User: Here is the target, an oxidoreductase: MSRYTITVTGQGRSDPEAIIGYDPPLRTYFLQAFPHQETDEPGLWLGTHDRAFETLGYLRHAAIARGYHFMPLPAEVSSKLIEDKVAAGTAARVGLA

And here is the starting design, an 88-residue minibinder: SVMDELERWLKERGIEFWAIQGGNLVEAVLRIRHGKGLLEIGLTLRNDKIIEYDSPRPIEKLSPENREEIKKLVKEIREFLKEARARQ

A model of the two together, with the target as the first chain:
């Protein structure tokens, strides 16, 4: 499981220590931001179920739909995230063939 | 670029293409019109070769015919990319 720090902004707040990563068992990218002080539970948590977001574009779109955004990832971060997906061997066949 | 050639080739076939690039890796989404609906597939490429792909979305709209069409399309994309790389 890989994790990279990014800034997530929205709903009148900003988290410069939000976490984006890839979860191999769930075959999804994930985003965690705005941890509650007492529980540490993220106030924004995307990618909590099987194959929720198989592309970074789907993850970003899901954040936007909830009123949050992050800048386009630096090329090296995008490369590392996509490589983590590839290394995990998570692949889906085209169609159900 | 090979990716620009692929985008044009797909557009000629009525298939929308958009991608995120990270170095020599590309994560692409294809949007395929089928009747009034859309199917989306995700591809991952390294050095202009498809190395893996995701399940089509939405999965409940897949018929045996749609699955075969998608398999044929991916095969054609692989052949296109092979030819495009050979021209470099």
């Amino acid at each position: 499981m890989s994790r990279y720090t990014i800034t997530v902004t929205g709903q009148g707040r900003s988290d410069p220590e939000a976490i984006i990563g890839y979860d191999p068992p769930l075959r999804t990218y994930f985003l965690q931001a705005f941890p509650h002080q007492e529980t540490d539970e993220p106030g924004l948590w995307l990618g909590t179920h099987d194959r929720a977001f198989e592309t970074l574009g789907y993850l970003r779109h899901a954040a936007i739909a909830r009123g949050y955004h992050f800048m386009p990832l630096p090329a090296e971060v995008s490369s590392k995230l996509i490589e983590d997906k590839v290394a995990a061997g998570t692949a889906a066949r085209v169609g159900l063939a | 670029s090979v990716m620009d050639e692929l985008e044009r080739w797909l557009k000629e076939r009525g298939i929308e293409f958009w991608a995120i690039q990270g170095g020599n890796l590309v994560e692409a989404v294809l949007r395929i019109r089928h009747g009034k609906g859309l199917l989306e597939i995700g591809l991952t490429l390294r050095n202009d070769k498809i190395i893996e792909y995701d399940s089509p979305r939405p999965i409940e709209k897949l018929s045996p015919e749609n699955r075969e069409e998608i398999k044929k399309l991916v095969k054609e994309i692989r052949e296109f990319l092979k030819e495009a790389r050979a021209r470099q």

Where do they meet?

Advisor: The binder's strands lie against a largely helical site that includes target residues Glu54 to His61 and Ser78 to Val86, along with Tyr29 and Met71. All structures and outcomes here are predicted by a model, and none is measured.

User: What does E27R do to the binder?

Advisor: It makes a much poorer predicted binder. In the second strand, Glu27 hydrogen-bonds to target Tyr29 and the Leu56 backbone, and forms a salt bridge with target Lys85. Arginine yields no reliable pose, plausibly because it brings positive charge to a spot suited to an acid.

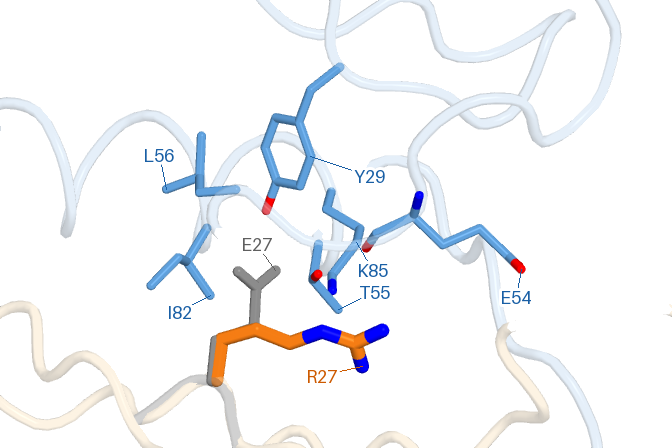
E27R overlaid on the earlier pose, with the old side chain gray, the new one orange, and target residues, including Tyr29, Leu56 and Lys85, blue. Throughout, dashed lines are the polar contacts of just the one model drawn; the text follows the consensus of the predictions, so the two can differ.

User: And Q21E?

Advisor: The calculation favors it, making this the best design so far. Gln21, in the first strand, grazes target Ser78, and glutamate grazes Ala75 too. Binder Gly22 loses its backbone hydrogen bond to target Ser79, so the contacts leave the gain unexplained.

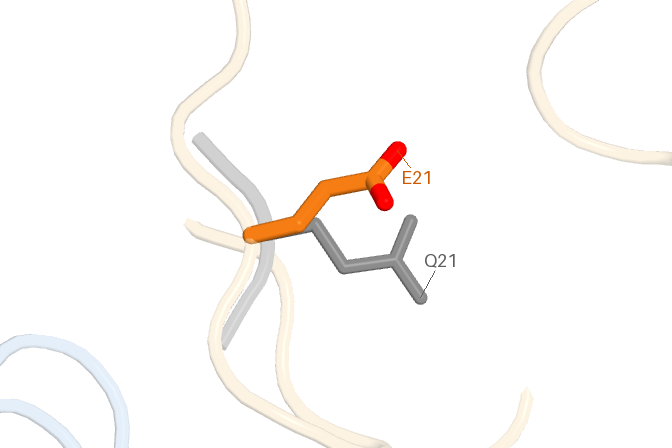
Q21E, with no target residue near enough to draw.

User: What about R33P+E69V?

Advisor: This variant is a better predicted binder, and both edits carry forward. Neither position, in the second strand and second helix respectively, has a lasting target contact before or after. Binder Val29 gains packing on target Gly57, while binder Asp54 stops packing on target Glu54. The benefit may be indirect and cannot be assigned to either edit.

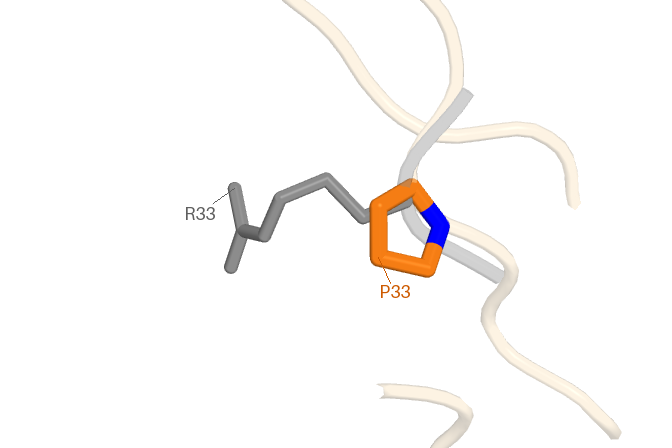
R33P, with no target residue in drawing range.

User: How does E21D+A28T fare?

Advisor: It is expected to hurt. Binder positions 21 and 28 only brush target Ser78 and Thr55, respectively, before and after. Binder Asp54 even gains a salt bridge to target Lys85, so the contacts offer no clear cause.

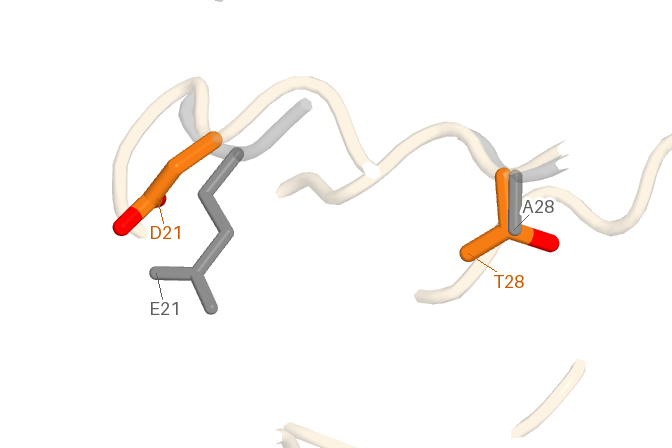
E21D+A28T, with no target residue close enough to show.

User: What happens with W18V+G42H?

Advisor: The calculation disfavors it. Trp18, in the first strand, rests against target Gly57, Arg60 and Met71, contacts that valine loses. In the third strand, Gly42's backbone hydrogen bond to target Tyr58 gives way to histidine packing on Thr55. The pose shifts, and either edit could be responsible.

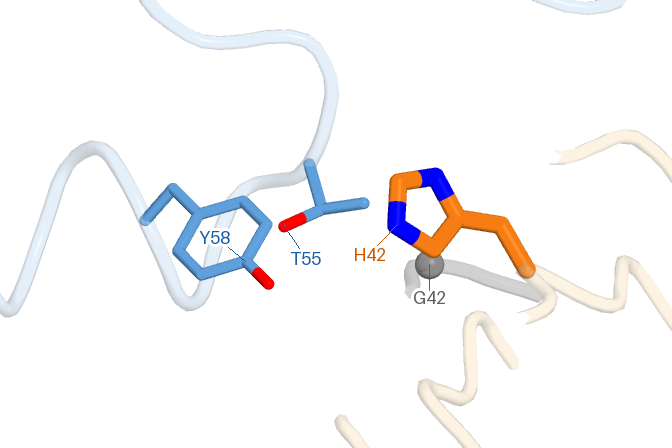
G42H beside target Thr55 and Tyr58.

User: And T44Y?

Advisor: It is a far poorer predicted binder. Thr44, in the third strand, hydrogen-bonds to target Lys85. Tyrosine keeps that bond and packs on Lys85 and Val86, but the pose moves and binder Glu27 loses its salt bridge. The ring may be too bulky here.

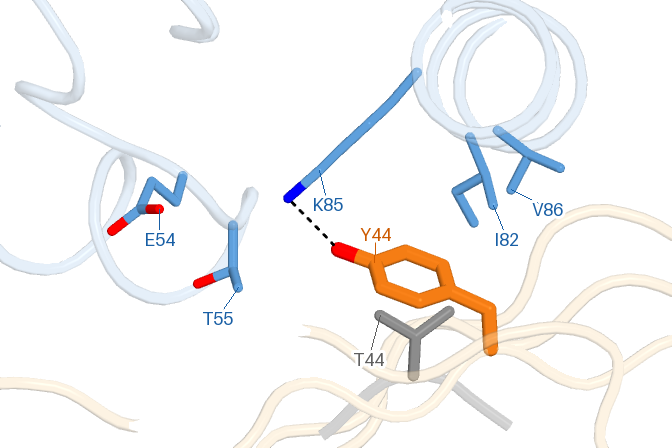
T44Y among target residues including Lys85 and Val86.

User: What does R31T+R57Q do?

Advisor: It is expected to help, and becomes the best design so far. Strand position 31 has no persistent target contact either way. Loop residue Arg57 hydrogen-bonds to the target's Ala52 backbone and lies against Tyr58, and glutamine gives up both. Yet binder Glu27, Thr44 and Asp54 gain packing on target Leu56, Lys85 and Glu54, respectively. The sheet may settle better, though neither edit can take sole credit.

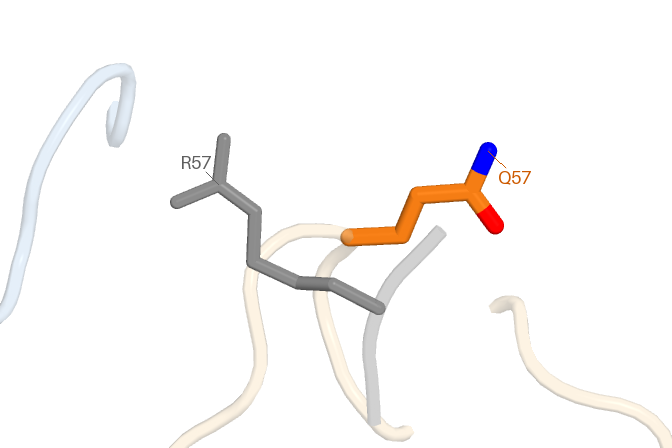
R57Q, with the old binder overlaid on the new pose and no target residue near enough to draw.

User: How about I41Y?

Advisor: The calculation strongly disfavors it. Ile41, in the third strand, only skims target Tyr58, and tyrosine finds no stable contact. The packing of binder Glu27 on target Leu56 and of binder Thr44 on target Lys85 disappears, suggesting that the larger ring disturbs how the sheet sits.

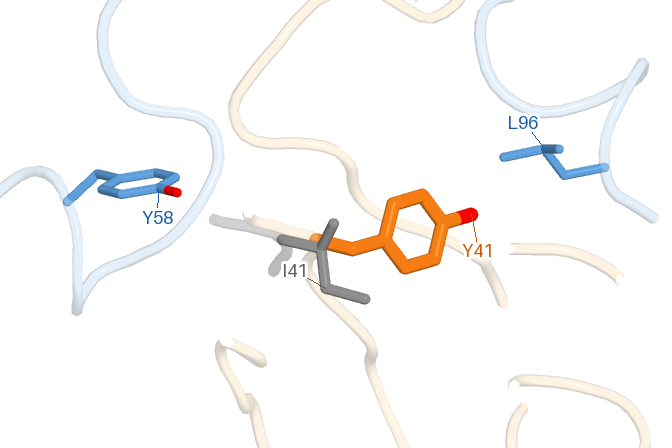
I41Y with target Tyr58 and Leu96.

User: And V29T+I41V?

Advisor: That is a poorer predicted binder. Val29, in the second strand, packs on target Gly57 and Tyr58. Threonine, similar in shape but polar, trades the Gly57 contact for a hydrogen bond to Thr55. Binder position 41 still just skims Tyr58, and binder Arg46 loses its salt bridge to target Glu83. The edits' separate effects are unknown.

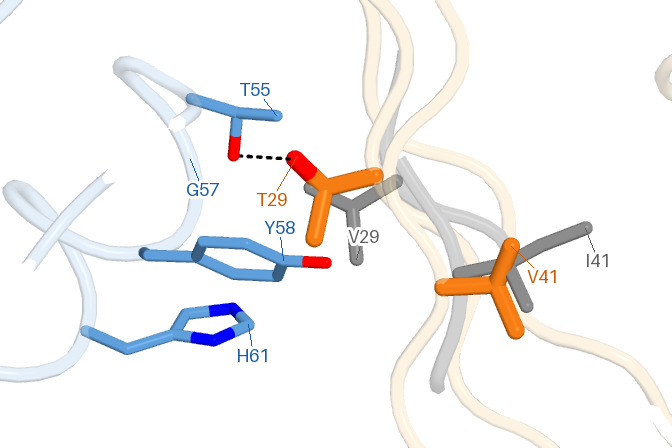
V29T+I41V near target Thr55, Gly57, Tyr58 and His61.

User: What about W18L+D54H?

Advisor: It is expected to hurt a great deal. Leucine loses Trp18's packing and merely brushes target His61. In the fourth strand, binder Asp54 hydrogen-bonds to target Thr55 and Tyr58, despite lying near the like-charged Glu54. Histidine bonds to that glutamate and keeps the backbone bond to Tyr58, but loses the other hydrogen bonds. Any relief from repulsion seems outweighed by the combined losses.

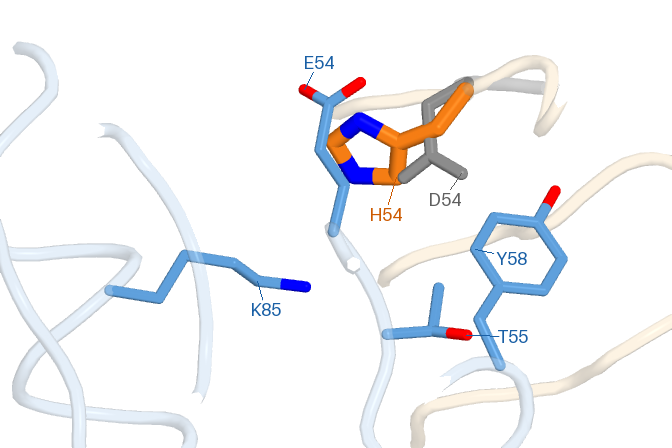
D54H with target Glu54, Thr55, Tyr58 and Lys85.

User: What does W18V do alone?

Advisor: It gives a much poorer predicted binder. Contact with target Gly57, Arg60 and Met71 vanishes, and neighboring binder Ile20 loses Met71 and Ser78. With the edit isolated, tryptophan's broad ring appears to cover a surface that valine cannot reach.

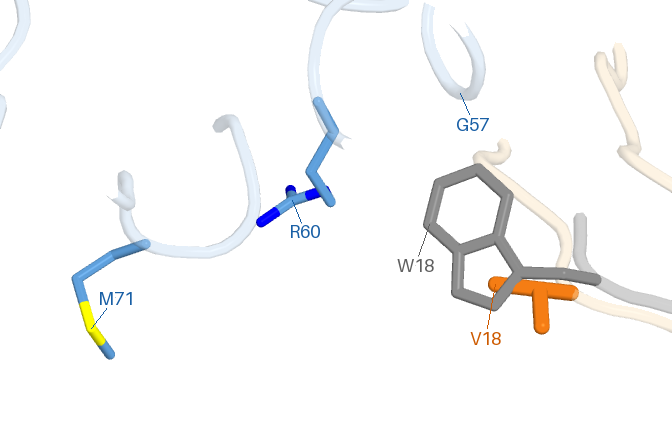
W18V facing target Gly57, Arg60 and Met71.

User: And E40Q?

Advisor: Predicted binding is essentially unchanged, and the edit is not carried forward. Glu40, in the third strand, lightly touches target Tyr58 and His61, and glutamine grazes only Tyr58. The charge seems to matter little here.

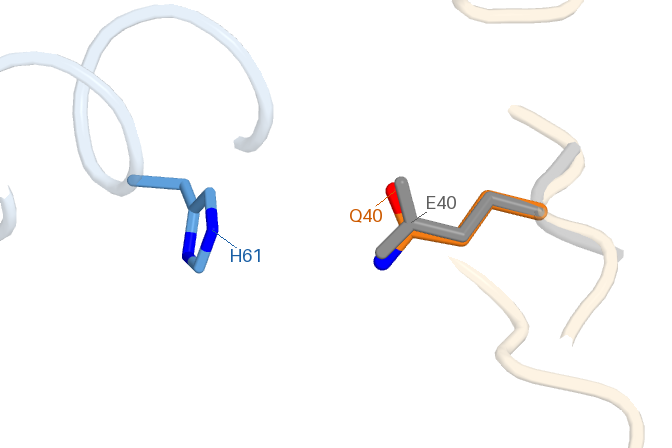
E40Q near target His61.

User: How does V29L+R46K fare?

Advisor: It is heavily disfavored by the calculation. Leucine preserves Val29's packing on target Gly57 and Tyr58. In the third strand, lysine keeps Arg46's charge but loses its salt bridge to target Glu83. Lysine's shorter reach or leucine's extra bulk could each contribute.

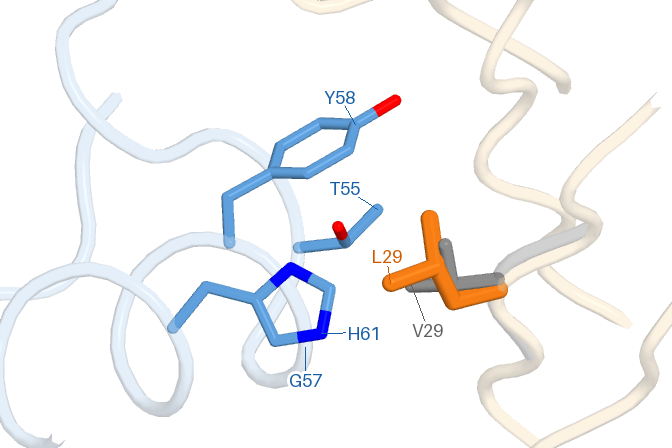
V29L beside target Thr55, Gly57, Tyr58 and His61.

User: What about G42N?

Advisor: It is expected to hurt. Asparagine packs on target Thr55 and hydrogen-bonds to Tyr58 in place of glycine's backbone bond. However, binder Trp18, Ile20 and Glu27 lose packing on target Met71, Ser78 and Leu56, respectively. A side chain here may nudge the sheet out of position.

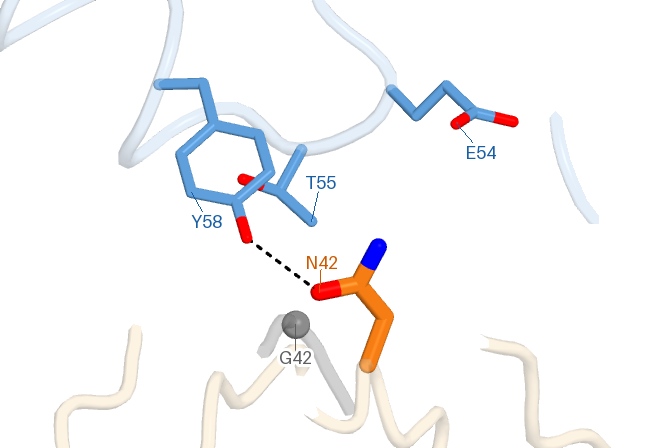
G42N with target Glu54, Thr55 and Tyr58.

User: And I20N+P56L?

Advisor: This variant is a far poorer predicted binder. Ile20, in the first strand, packs on target Leu56, Met71 and Ser78, whereas asparagine only hydrogen-bonds to Ser78. In the binder's loop, leucine extends Pro56's contact with target Tyr58 to Glu54 and Thr55, while binder Val29 loses Gly57 and Tyr58. A polar group on a greasy patch is a plausible cost, but so is a loosened loop.

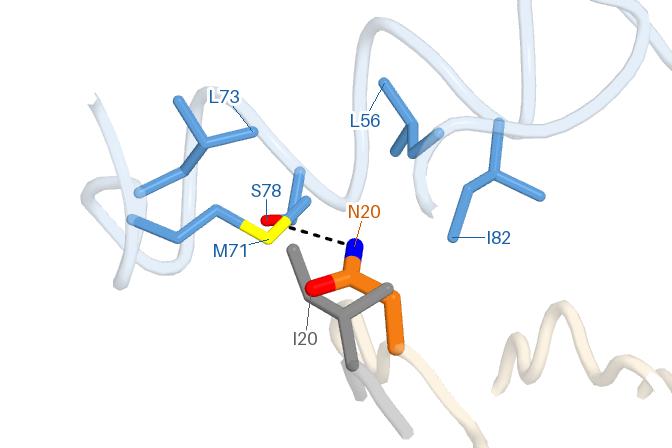
I20N among target residues including Leu56, Met71 and Ser78.

User: What does G42W do?

Advisor: The calculation disfavors it. Tryptophan lies against target Glu54, Thr55 and Tyr58, but glycine's backbone hydrogen bond is gone, and binder Ile20, Glu27 and Val29 each lose some packing. Histidine, asparagine and tryptophan all appear in poorer variants, suggesting little room here.

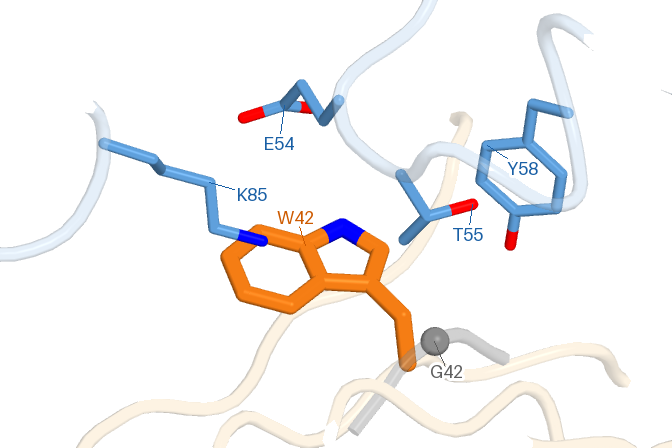
G42W with target Glu54, Thr55, Tyr58 and Lys85.

User: Which design is best overall?

Advisor: The one carrying Q21E+R31T+R33P+R57Q+E69V, a far better predicted binder than the start, with a confidently modelled interface: SVMDELERWLKERGIEFWAIEGGNLVEAVLTIPHGKGLLEIGLTLRNDKIIEYDSPQPIEKLSPENREVIKKLVKEIREFLKEARARQ

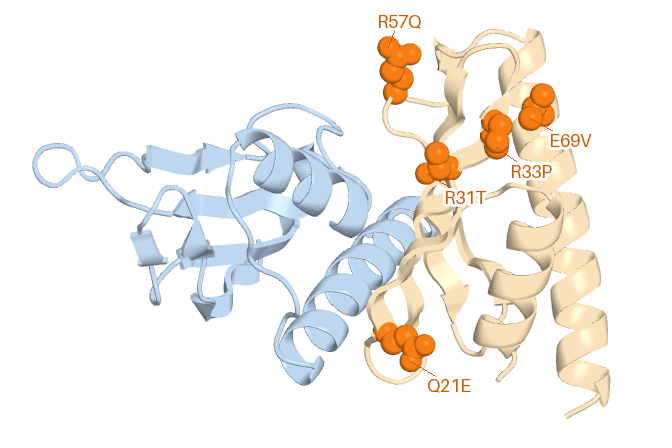
The final complex, with the target pale blue, the binder pale orange and side chains that differ from the start as orange spheres.

User: So what does this target want from a binder?

Advisor: The predictions favor a large aromatic at binder position 18, against target Gly57, Arg60 and Met71, and an acid at 27, facing target Tyr29 and Lys85. They favor glycine at 42, whose backbone bonds to target Tyr58, and a small polar residue at 44, beside Lys85.

Less certainly, since the evidence comes from paired edits, they favor hydrophobic Ile20 over target Leu56 and Met71, compact Val29 on target Gly57 and Tyr58, Arg46 reaching target Glu83, and Asp54 bonding to target Thr55 and Tyr58. Binder Leu25 and Ile51 add nonpolar packing on target Ile82 and Val86, though no variant changes them.

The calculation argues against shrinking Trp18, reversing Glu27's charge, or adding bulk at binder positions 41, 42 and 44. The predicted gains come from edits at the margins of the interface or away from it, which leave its central side chains in place.